The target is a bacterial SAP domain-containing protein, and the sequence used here may be just one domain of it.

Target sequence: MLESRPEFKDIKSFEEFNKYYWYREELSKVCKSLGLEYRGTKKELNYIIEEYFKGNKIKKIFKE

Its binding site centered on three loop tyrosines, Y20, Y21 and Y23. Around them lay charged helical residues, including K19, R24, E25, E26, K29, K42 and K43, and an N-terminal loop carrying L2, E3, R5 and E7.

The starting design was a 92-residue minibinder: QSFYDFLLNQNNPMIRILALYAMGGAFGGKSKKDFLKLLKKVRKPPPGATPTAAEKKFDKLAEEIILKYPIGKVPEKDLKDLLNINKRIDSQ

None of these binders was made or tested, and all structures and effects on binding are predictions. Each variant was built on and compared with the reference, meaning the best design so far.

The substitution E55R, in binder helix 4, was predicted to bind far worse than the start. The glutamate had rested against target Y23, hydrogen-bonded to the backbone of R24 and formed a salt bridge with K42. With arginine, no reliable bound arrangement emerged. A longer, positive side chain probably suited neither the space nor the nearby lysine.

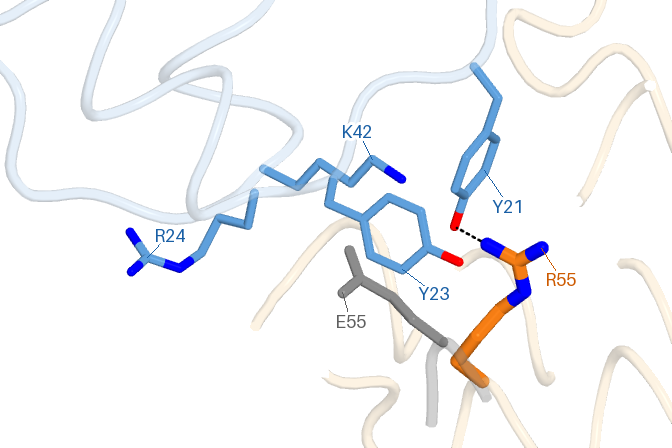
E55R is shown with target Y21, Y23, R24 and K42, with the old side chain gray, the new one orange and target residues blue. Each close-up shows one of several predicted models, with close polar atoms joined by dashes; the discussion ignores those that don't recur across predictions.

G48D, in the loop between binder helices 3 and 4, was predicted to stabilize the complex. Glycine had only grazed target E25 and K29, whereas aspartate made a salt bridge and a backbone hydrogen bond with K29. Giving that lysine an acidic partner likely helped, and this variant became the reference.

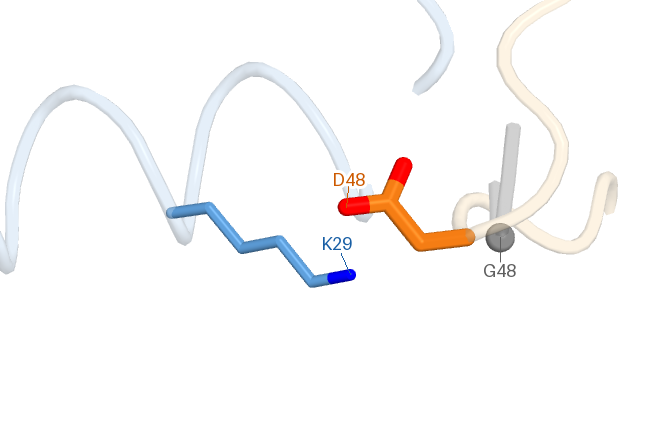
G48D is shown beside target K29.

At the same position, D48N was predicted to bind worse. Asparagine is about the size of aspartate but neutral, and it kept neither link to target K29 nor any other lasting contact. This suggested that the charge mattered, and D48 stayed.

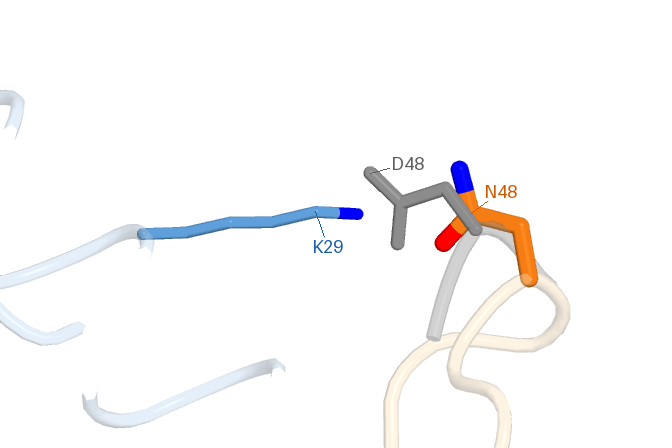
D48N is shown beside target K29.

E55I was predicted to destabilize the complex greatly. Isoleucine still lay against target Y23 but could not replace the polar bonds to R24 and K42. Some contacts formed elsewhere, while binder V42 and D48 lost backbone hydrogen bonds to the target. Nonpolar contact alone appeared insufficient at position 55.

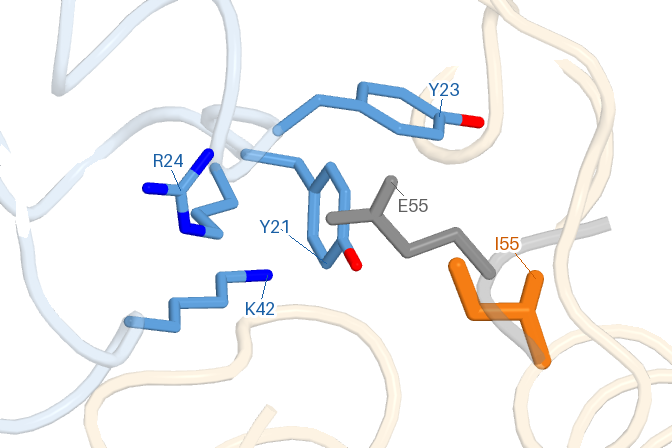
E55I is shown among target Y21, Y23, R24 and K42.

The loop substitution K44G left predicted binding about the same. Lysine had leaned on target R5 and paired with E7, while glycine only brushed R5. New contacts from binder K41, R43 and P47 may have compensated. The reference kept its lysine.

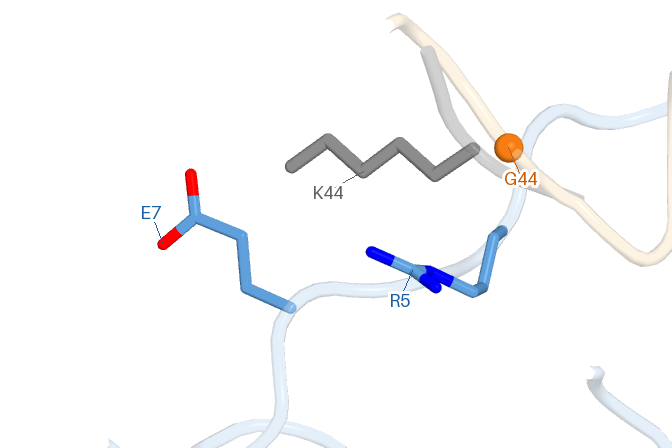
K44G is shown with target R5 and E7.

A variant with F58A, in helix 4, was predicted to bind worse. Phenylalanine had made only glancing contact with target Y21, and alanine made none that persisted, so the contacts explained little. The ring may have supported the binder's own fold.

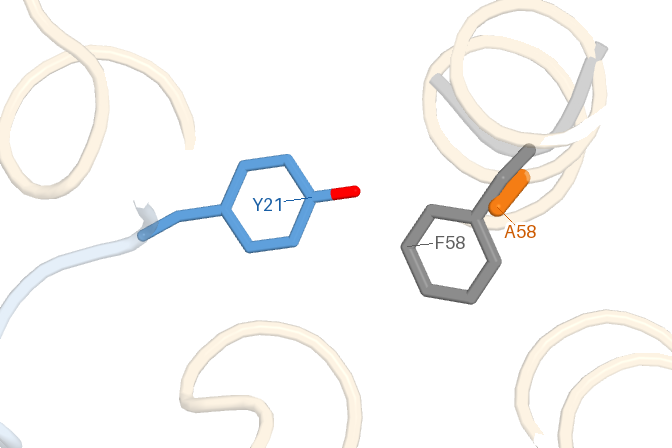
F58A is shown near target Y21.

P13K, in helix 2, made essentially no difference to predicted binding and was not kept. Proline had sat against target K19, Y20 and Y21. Lysine retained the first two, perhaps through its hydrocarbon stem, while binder N11 lost a hydrogen bond to target N18.

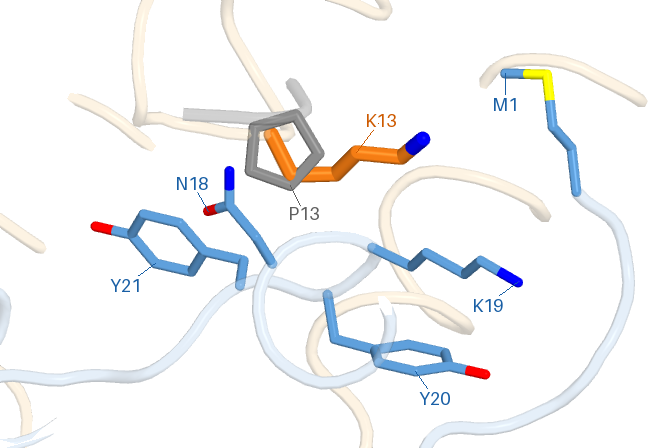
P13K is shown with target N18, K19, Y20 and Y21.

Shortening a loop side chain with R43A was predicted to destabilize the complex. Arginine had spanned target Y21 and Y23, but alanine reached only Y21, and binder D48 lost its backbone hydrogen bond to target K29. A long side chain probably covered the tyrosines better.

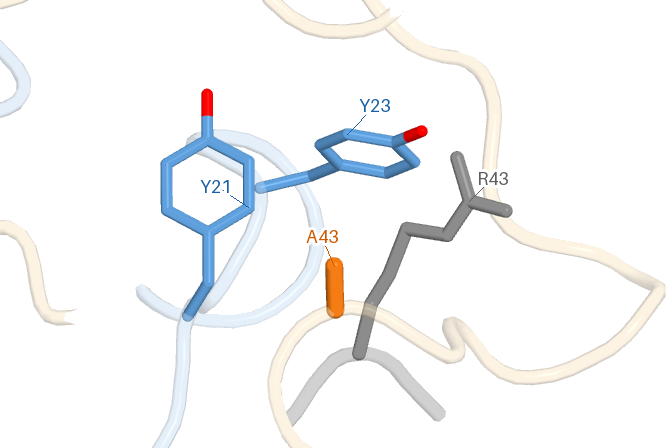
R43A is shown beside target Y21 and Y23.

K44L was predicted to bind worse. Leucine exchanged the salt bridge to target E7 and the packing against R5 for a hydrogen bond between its backbone and that of R5. Glycine had lost the same bridge at no evident cost, so the likelier problem was a branched, nonpolar group in charged surroundings.

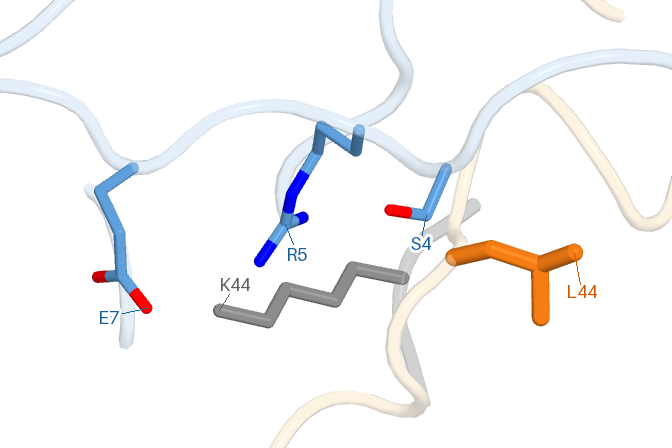
K44L is shown with target S4, R5 and E7.

In helix 5, D90L was predicted to bind better. Aspartate had offered only a main-chain hydrogen bond to target K43. Leucine kept it and also nestled against K42 and K43, plausibly because lysine stems provide a nonpolar surface. Elsewhere, binder K41 and P47 gained contact with target L2 and Y23, respectively, although binder D48 approached the similarly charged target E7. The new reference carried G48D and D90L.

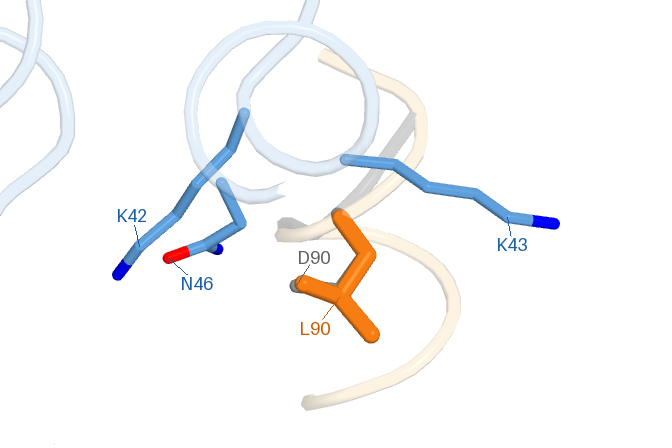
D90L is shown with target K42, K43 and N46.

K41H, in helix 3, was predicted to destabilize the complex. Lysine had lain against target L2 and hydrogen-bonded to its backbone, whereas histidine merely skimmed E3 and Y20. The shorter, stiffer side chain apparently could not hold the target's N-terminal loop in the same way.

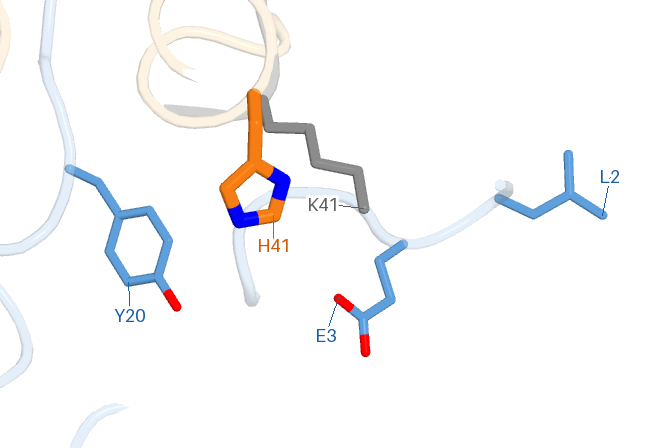
K41H is shown with target L2, E3 and Y20.

The D48E variant was predicted to bind far worse. In this reference, aspartate made backbone hydrogen bonds with target E26 and K29, despite nearby negative charges on E7 and E26, and no longer showed its earlier salt bridge. Glutamate scarcely met target E25 and K29, and the contacts of binder K41 with target L2 and binder L90 with target K42 disappeared. Since the charge was unchanged, the extra methylene probably disturbed the loop's fit.

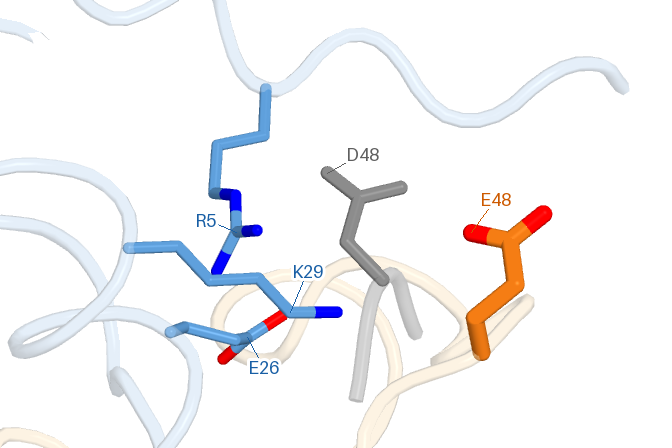
D48E is shown with target R5, E26 and K29.

Returning an acid to helix 5 with L90E was predicted to destabilize the complex. The main-chain bond to target K43 survived, but the packing against K42 and K43 vanished and no salt bridge replaced it. Together with the original aspartate, this suggested that these lysines were better met by nonpolar surface than by opposite charge at position 90.

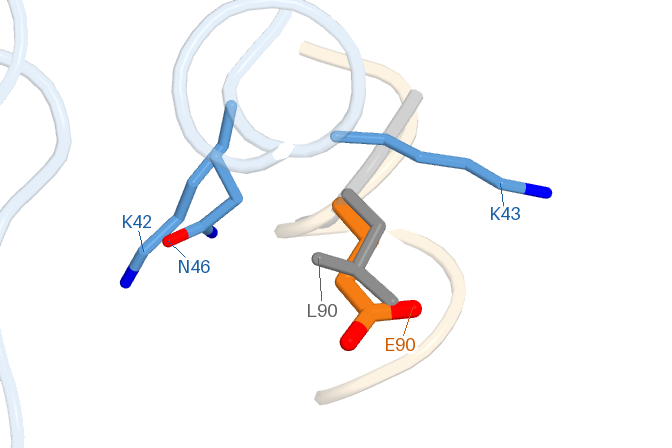
L90E is shown with target K42, K43 and N46.

With E55D, the design was predicted to bind worse. Aspartate stayed against target Y23 and found a hydrogen bond to Y21, but lost the links to R24 and K42. It seemed one carbon too short to reach the partners that glutamate had engaged.

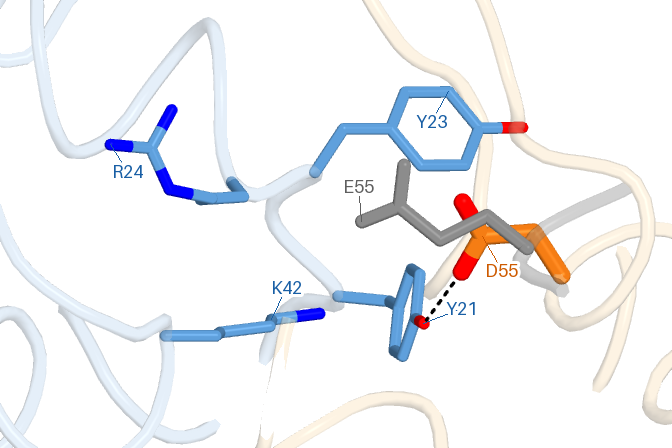
E55D is shown among target Y21, Y23, R24 and K42.

N12K, in the loop before helix 2, was predicted to destabilize the complex greatly. Asparagine had rested on target Y21, while lysine found no stable partner, and binder K41 lost its hold on target L2. The longer, charged side chain may have fitted poorly beside the tyrosine.

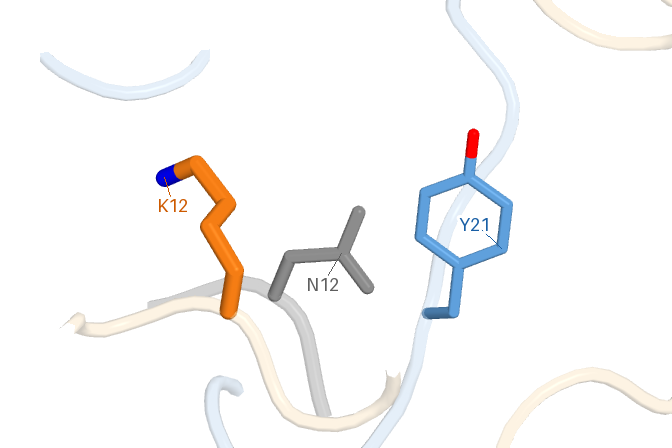
N12K is shown beside target Y21.

P13D was predicted to bind far worse. Of proline's contacts with target K19, Y20 and Y21, aspartate retained only K19, and binder R16, K41 and K44 each lost a polar link to the target. Because lysine had been tolerated here in an earlier reference, removing proline was probably not the whole cause. A short acid offers little nonpolar surface to a tyrosine.

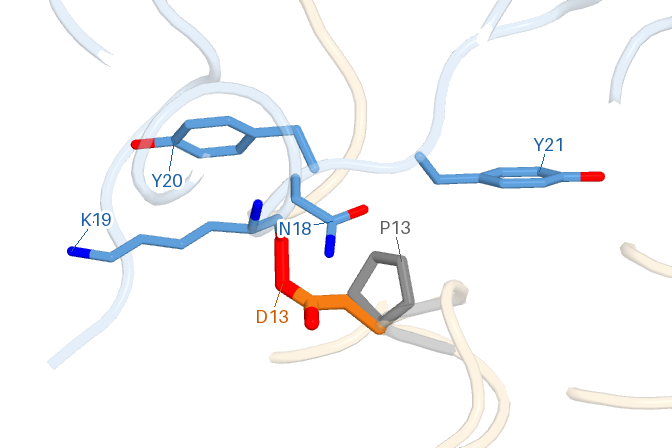
P13D is shown with target N18, K19, Y20 and Y21.

The best design overall combined G48D and D90L and was predicted to bind far better than the start.

Final sequence: QSFYDFLLNQNNPMIRILALYAMGGAFGGKSKKDFLKLLKKVRKPPPDATPTAAEKKFDKLAEEIILKYPIGKVPEKDLKDLLNINKRILSQ

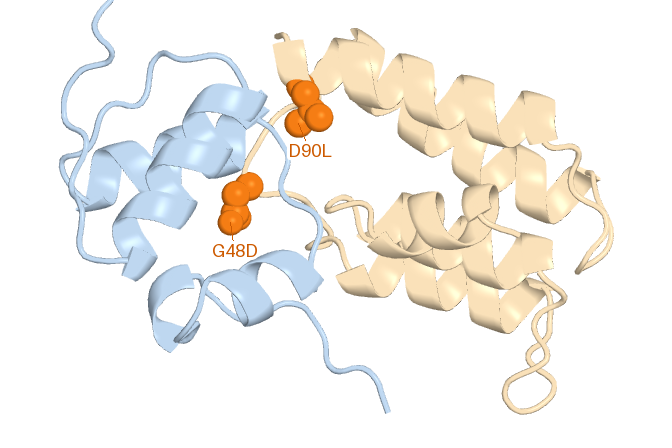
The whole final complex is shown with the target pale blue, the binder pale orange and the side chains changed by G48D and D90L as orange spheres.

For this target, the predictions favored a binder that covered the central tyrosines and engaged the charged residues around them. Binder N12, P13, M14, V42 and R43 gathered around target Y21, while binder P47, P51, E55 and D59 met target Y23. Glutamate was preferred at binder position 55, apparently for having both the charge and the reach to engage target R24 and K42. The predicted gains came from a short acid at position 48, near target K29, and a nonpolar leucine at 90, against target K42 and K43.

Elsewhere on the binder, the predictions favored keeping asparagine at 12, proline or lysine at 13, the long side chains of K41 and R43, lysine or glycine at 44, and phenylalanine at 58. They argued against lysine at 12, acids at 13 or 90, leucine at 44, and removing the negative charge at 48 or 55. Even exchanging aspartate and glutamate at those two positions was predicted to weaken binding, so side-chain length deserved attention alongside charge.